Swapping residues in a minibinder against pig 14 kDa phosphohistidine phosphatase

The binder covers a varied surface of pig 14 kDa phosphohistidine phosphatase: strands bearing acidic side chains, part of a helix, and loops rich in tyrosine and glycine. It is an 84-residue minibinder that faces this surface mainly with its second and third helices.

Target sequence: AAAADLAQIPDVDIDSDGVFKYVLIRVHAVSPPGTPAGESKEIVRGYKWAEYHADIYDKVSGEMQKKGIDCECLGGGRISHQSQDKKIHVYGYSMGYGRAQHSISTEKIKARYPDYSVTWADDGY

Starting binder: MSLLARMIVLLERLIPRLEPHMGDPRVRRSHRQLRGMLGRMRAWYRRYGDGLPREDLREAFKEFRQVVRVFFPEELAPFRPPPR

Predicted complex (target, then binder):
Amino acid sequence: AAAADLAQIPDVDIDSDGVFKYVLIRVHAVSPPGTPAGESKEIVRGYKWAEYHADIYDKVSGEMQKKGIDCECLGGGRISHQSQDKKIHVYGYSMGYGRAQHSISTEKIKARYPDYSVTWADDGY
Amino acid sequence: MSLLARMIVLLERLIPRLEPHMGDPRVRRSHRQLRGMLGRMRAWYRRYGDGLPREDLREAFKEFRQVVRVFFPEELAPFRPPPR
Repeated sequence: AAAADLAQIPDVDIDSDGVFKYVLIRVHAVSPPGTPAGESKEIVRGYKWAEYHADIYDKVSGEMQKKGIDCECLGGGRISHQSQDKKIHVYGYSMGYGRAQHSISTEKIKARYPDYSVTWADDGY
Repeated sequence: MSLLARMIVLLERLIPRLEPHMGDPRVRRSHRQLRGMLGRMRAWYRRYGDGLPREDLREAFKEFRQVVRVFFPEELAPFRPPPR
């Protein structure tokens, strides 16, 4: 079976412009039994089409499962993406999945959008 | 019994069933997710009782189904989503 390759999974995939829900997901390369645990990383996914945080997680985890990659939802929130001002703000939470650690999400987003002002808050909803 | 209360009761029953199997990392991840969800649902129930807004309850239900179905898909059979 093909080994999972986490490097091909983008750290951040979010829509342009608007306010939308997002989730922070830990992805795990699955290791054969009796071998060291596979690597993992966190990824950020947020989409305007999503009515609920679960919609995002269902889509992403389904895609990962096809690649032999296990997922864990680490929480969610919302992203305000204002491309005209080069500003992204990360805040909020998911009712059931909980609040993502937005500082992790923000560091990932800053790496993807290095010319943006990327901020986060634990308050706001 | 309200849907939120029924979800809480199910999570309380399911969490101990994972505990003998915590050597498996998939089980530990699911256990962590179920416990986190239980704590948040208990807080919502204390605050709102049966009065949690329908849209919030619907969101919580969708997330509940996803975490439960990993190891206990059969336990979801008696649950229906709240109306929009």

All structures and outcomes here come from prediction, not measurement. Each design applies swaps to the working design, the best binder so far, and is compared with it.

Q: What does Q66S+R84P do? Q66, in helix 3, hydrogen-bonds to target D58 and Y97, while terminal R84 forms a salt bridge with target E51.

A: The predicted effect is large and positive, and this becomes the working design. S66 keeps only the Y97 bond, and P84 has no steady contact. A small residue may fit position 66 better, but neither swap is tested alone.

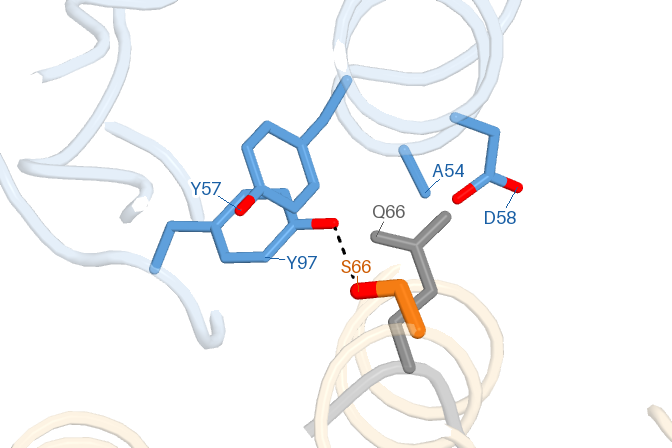
Q66S, with the old side chain gray, the new one orange, and target A54, Y57, D58 and Y97 blue. In every panel, a dashed line is a polar contact in that particular model; the text counts only contacts that most of the models share.

Q: How does E63S fare? E63, in helix 3, lies against target G96 and Y97 and hydrogen-bonds to S94 and the G96 backbone.

A: It is about level in silico and is not kept. S63 retains the packing without the bonds. Binder E59 gains a salt bridge to target K21, which may compensate.

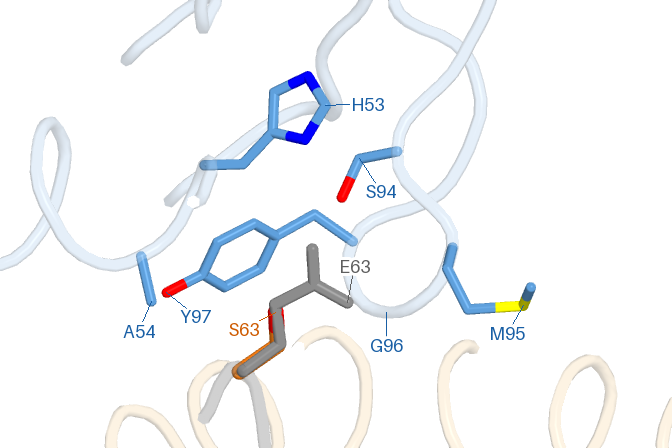
E63S beside target S94, G96 and Y97.

Q: What about W44Y+R69S? W44, in helix 2, touches target Y93 and M95 and bonds to the M95 backbone. R69, in helix 3, pairs with target D58.

A: The model sees little difference, so the working design stands. Y44 keeps the M95 contacts, while S69 loses touch with the target, suggesting that this salt bridge is dispensable.

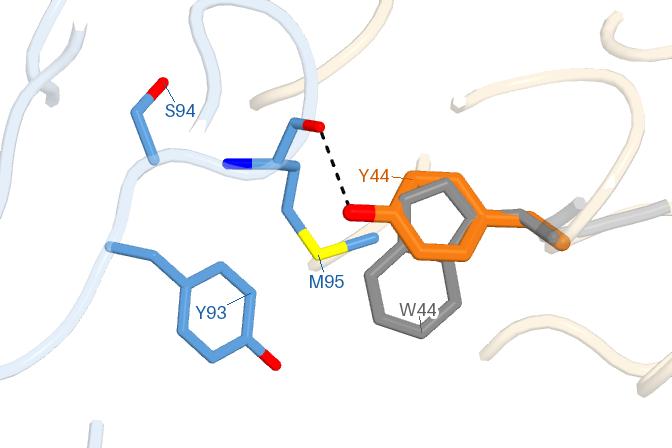
W44Y near target Y93, S94 and M95.

Q: What happens with E63T, replacing the glutamate that contacts target S94, G96 and Y97?

A: It underperforms badly in silico. Like serine, threonine keeps the packing and loses the bonds, but binder R26 and R29 also both lose contacts with target D70. Since serine is tolerated, threonine's branching near the backbone may be what disturbs the fit.

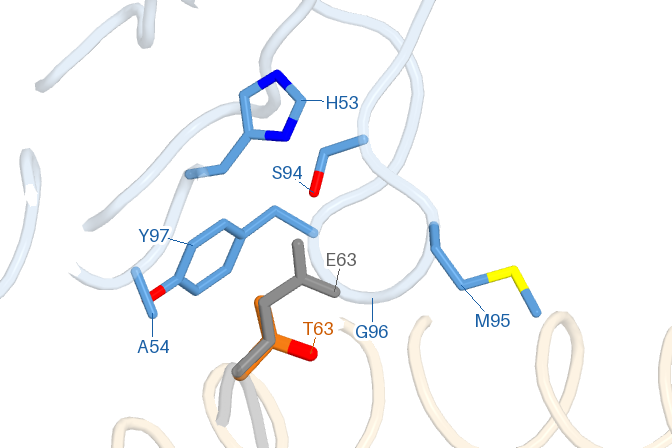
E63T beside target S94, G96 and Y97.

Q: How does R32Y+K62L compare? R32, in helix 2, pairs with target E72 but sits near the target's like-charged R26. K62, in helix 3, rests on target Y52.

A: The pair is expected to hurt. Y32 only grazes E72, while L62 still meets Y52. The lost salt bridge is a plausible cause, though the swaps are not separated.

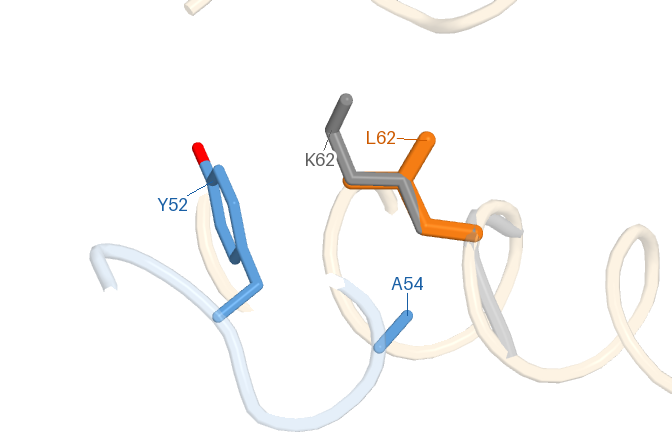
K62L with target Y52 and A54.

Q: What comes of V67L, where the helix 3 valine scarcely reaches target Y97?

A: It is slightly superior by the score and is carried forward. L67 settles against Y97, probably because the longer hydrophobic side chain spans the gap to the ring.

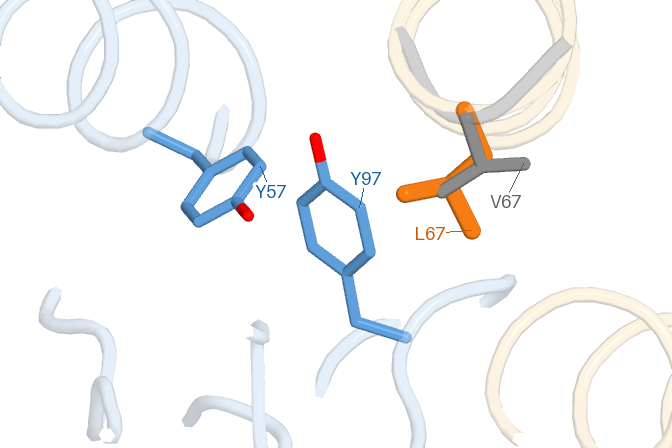
V67L near target Y57 and Y97.

Q: And R29W+M37H, in helix 2? R29 hydrogen-bonds to target H28, pairs with D70 and touches E72. M37 lies against target G96.

A: By the model, this design is far less likely to bind. Both new residues keep their neighbours, but W29 makes neither the hydrogen bond nor the salt bridge. The acidic patch probably prefers a positive charge, although H37 may share the blame.

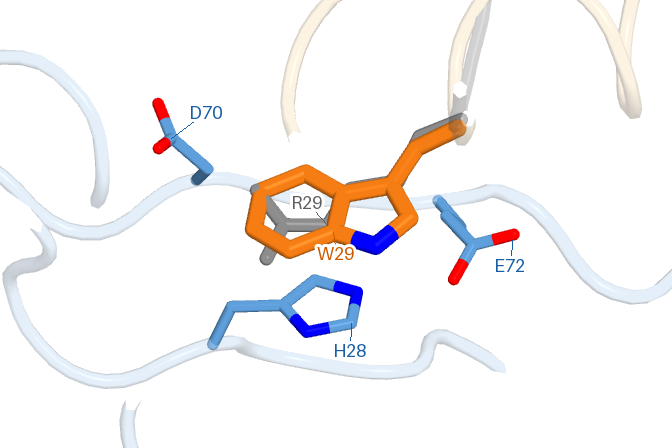
R29W with target H28, D70 and E72.

Q: What does W44Y+K62F do? W44 now sits against target M95 and G96, and K62 against target Y52.

A: It slightly outperforms the working design in silico and replaces it. Y44 bonds to the M95 backbone, and F62 lies against Y52. That bond or the meeting of aromatic rings may help, but neither swap can take sole credit.

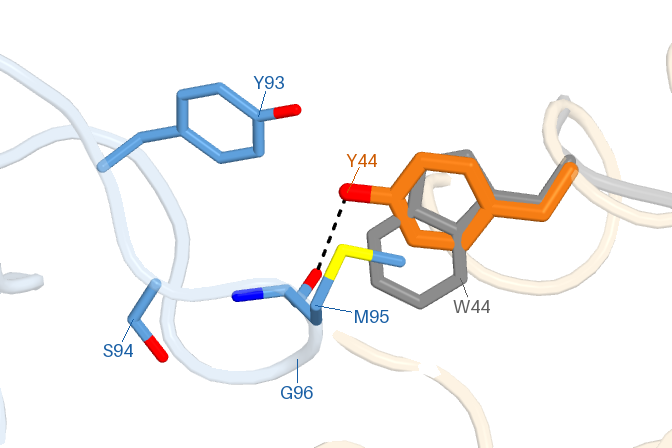
W44Y beside target Y93, M95 and G96.

Q: How does F62Y+E63D fare? F62 touches target Y52, and E63 bonds to target S94 and the G96 backbone.

A: The predicted effect is neutral, and neither swap is kept. Y62 stays on Y52, and D63 holds both bonds and adds one to the target's Y97 backbone. Binder E55 loses its Y52 contacts, perhaps offsetting that gain.

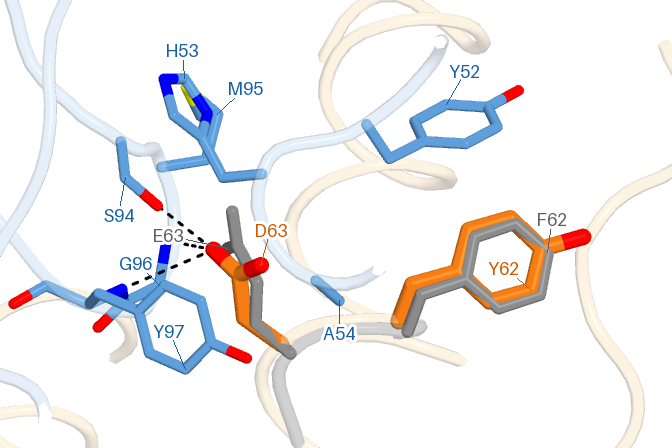
F62Y+E63D with target Y52, S94, G96 and Y97.

Q: What about Q33M+F62Y? Q33, in helix 2, touches target E72 and bonds to the C73 backbone, while F62 meets target Y52.

A: The two designs roughly tie by the score, so nothing changes. M33 lies against E72 and C73, and Y62 against Y52. Packing may make up for the lost hydrogen bond.

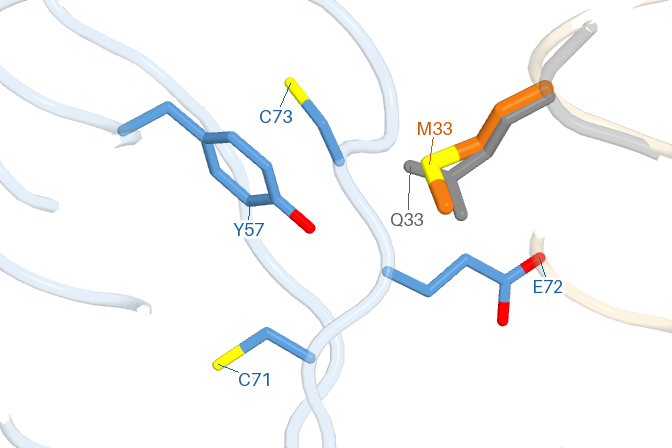
Q33M near target E72 and C73.

Q: What follows from S66F, given the serine's hydrogen bond to target Y97?

A: The design is inferior by the score. F66 gives up that bond and presses against target Y57 and D58. A bulky nonpolar ring probably sits poorly beside the aspartate.

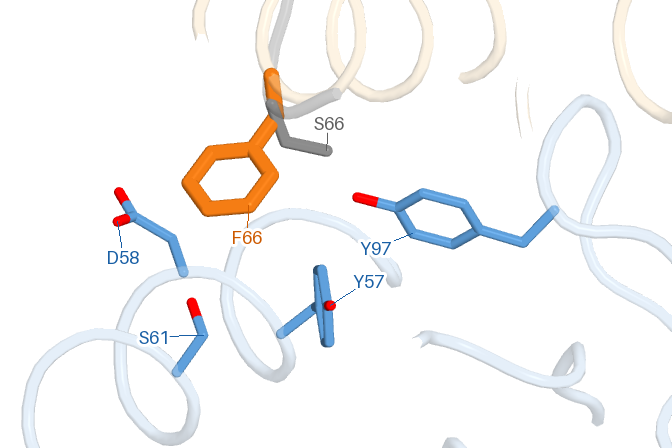
S66F among target Y57, D58, S61 and Y97.

Q: How does Y45R+R69A compare? Y45, in helix 2, has no lasting target contact, and R69 pairs with target D58.

A: Predicted binding is about unchanged, and the working design stays. Neither new residue engages the target, again suggesting that the D58 salt bridge adds little.

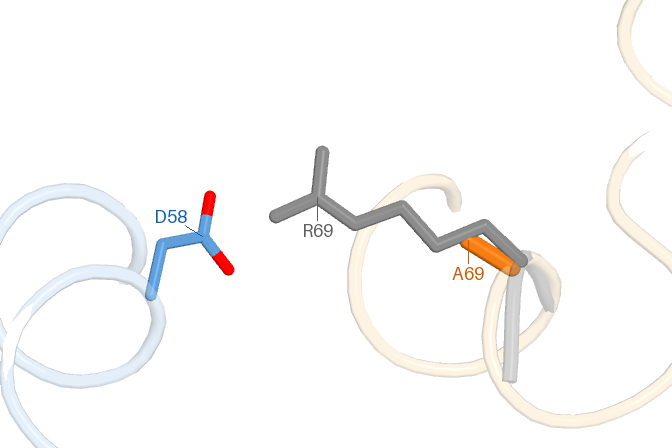
R69A with target D58.

Q: What happens with Q33Y+E59Q? Q33 contacts target E72 and C73. E59, in helix 3, touches target Y52 and M95 and bonds to H53, Y125 and the M95 backbone.

A: The predicted effect is strongly negative. The binder shifts position, with Y33 now on target Y97, and Q59 bonding to target K21 and touching Y125. Either the bulky ring or the disrupted glutamate network could drive the move.

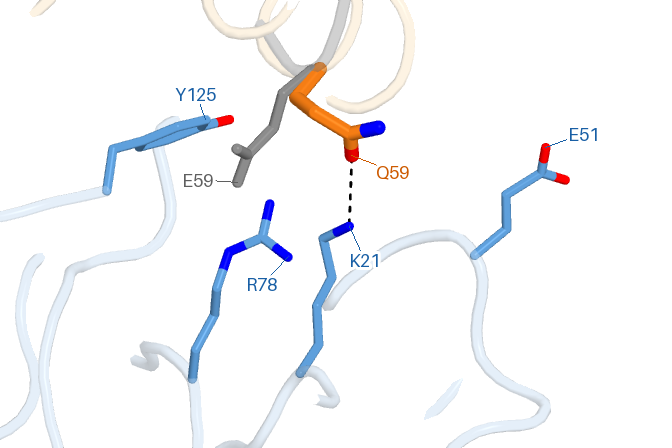
E59Q, with the old binder laid onto the new pose, near target K21, E51, R78 and Y125.

Q: And Y44F+E59I? Both old residues bond to the target's M95 backbone, and E59 also to H53 and Y125.

A: This design underperforms slightly in silico. F44 still touches M95, and I59 touches target Y52 and M95, but neither side chain can hydrogen-bond. The retained packing may limit the cost.

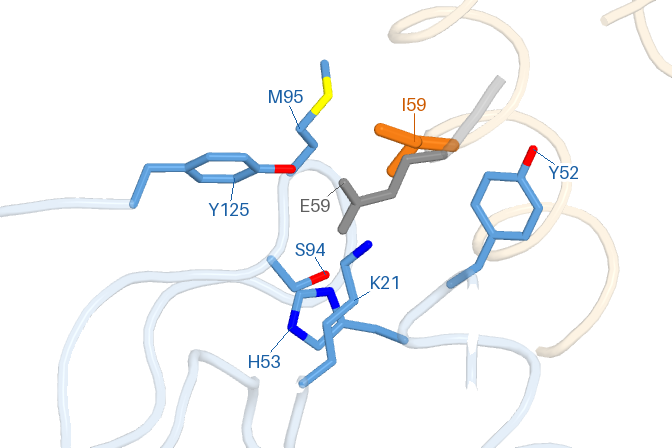
E59I among target Y52, H53, M95 and Y125.

Q: What does R26H+Q33H do? Binder R26, in helix 2, forms a salt bridge with target D70, and Q33 contacts target E72 and the C73 backbone.

A: It is expected to hurt a little. H26 hardly reaches D70, and H33 bonds to E72 instead of C73. Histidine, mostly uncharged, is probably a poorer partner for D70, though either swap could be responsible.

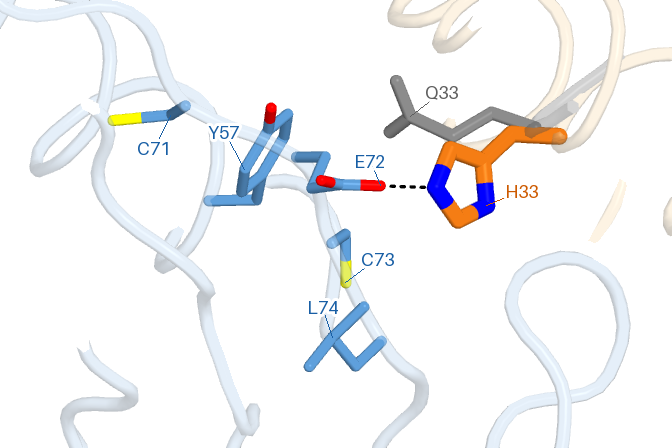
Q33H beside target E72 and C73.

Q: How does E55Y fare? E55, in helix 3, touches and bonds to target Y52, close to the like-charged target E51.

A: By the model, binding is about as likely as before, and the swap is not kept. Y55 rests on Y52 and bonds to target K21 and the E51 backbone. Binder R26 loses its salt bridge to target D70, possibly cancelling any benefit.

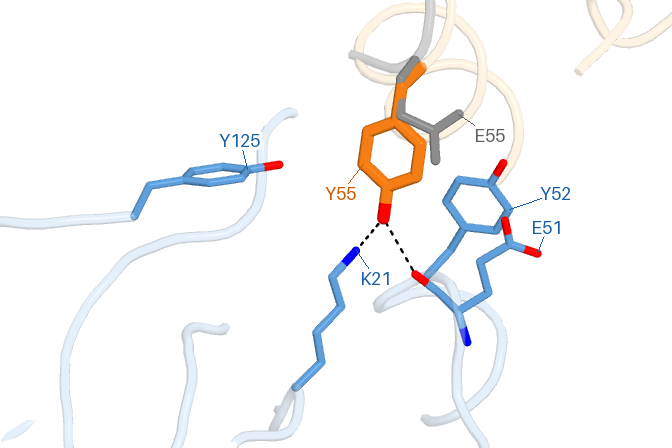
E55Y with target K21, E51, Y52 and Y125.

The best design overall carries W44Y+K62F+S66's parent swap Q66S, together with V67L+R84P, and far outperforms the start in silico, with a confidently predicted interface.

Final binder: MSLLARMIVLLERLIPRLEPHMGDPRVRRSHRQLRGMLGRMRAYYRRYGDGLPREDLREAFFEFRSLVRVFFPEELAPFRPPPP

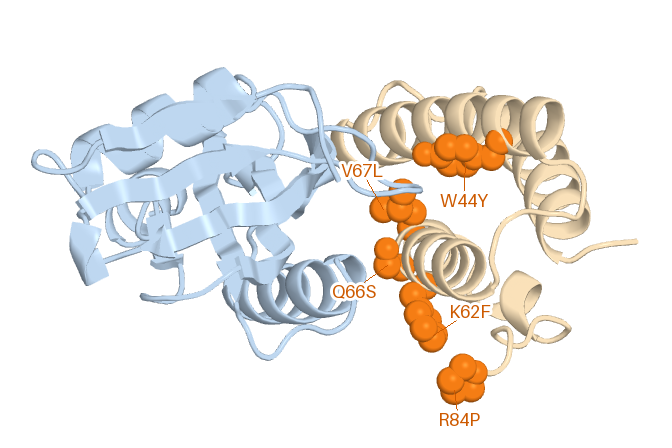
The final complex, with the target pale blue, the binder pale orange and side chains that differ from the start as orange spheres.

On binder helix 2, the predictions favor arginines at 26, 29 and 32, facing target D70 and E72. Every design that replaces one does worse, though always alongside a second swap. The target loop from S94 to G98 is held by binder M37, R40, Y44, E59 and E63, through packing and hydrogen bonds, many to its backbone. Glutamate is the preferred choice at 59, while 63 also accepts serine or, in a paired swap, aspartate.

Elsewhere on helix 3, the model favors an aromatic ring at 62 against target Y52, and a small polar serine at 66 and leucine at 67 against target Y97. Binder positions 45, 55 and 69 appear tolerant. The predictions argue against threonine at 63, a bulky ring at 66, the Q33Y+E59Q combination, and removing positive charge opposite the target's acidic strand.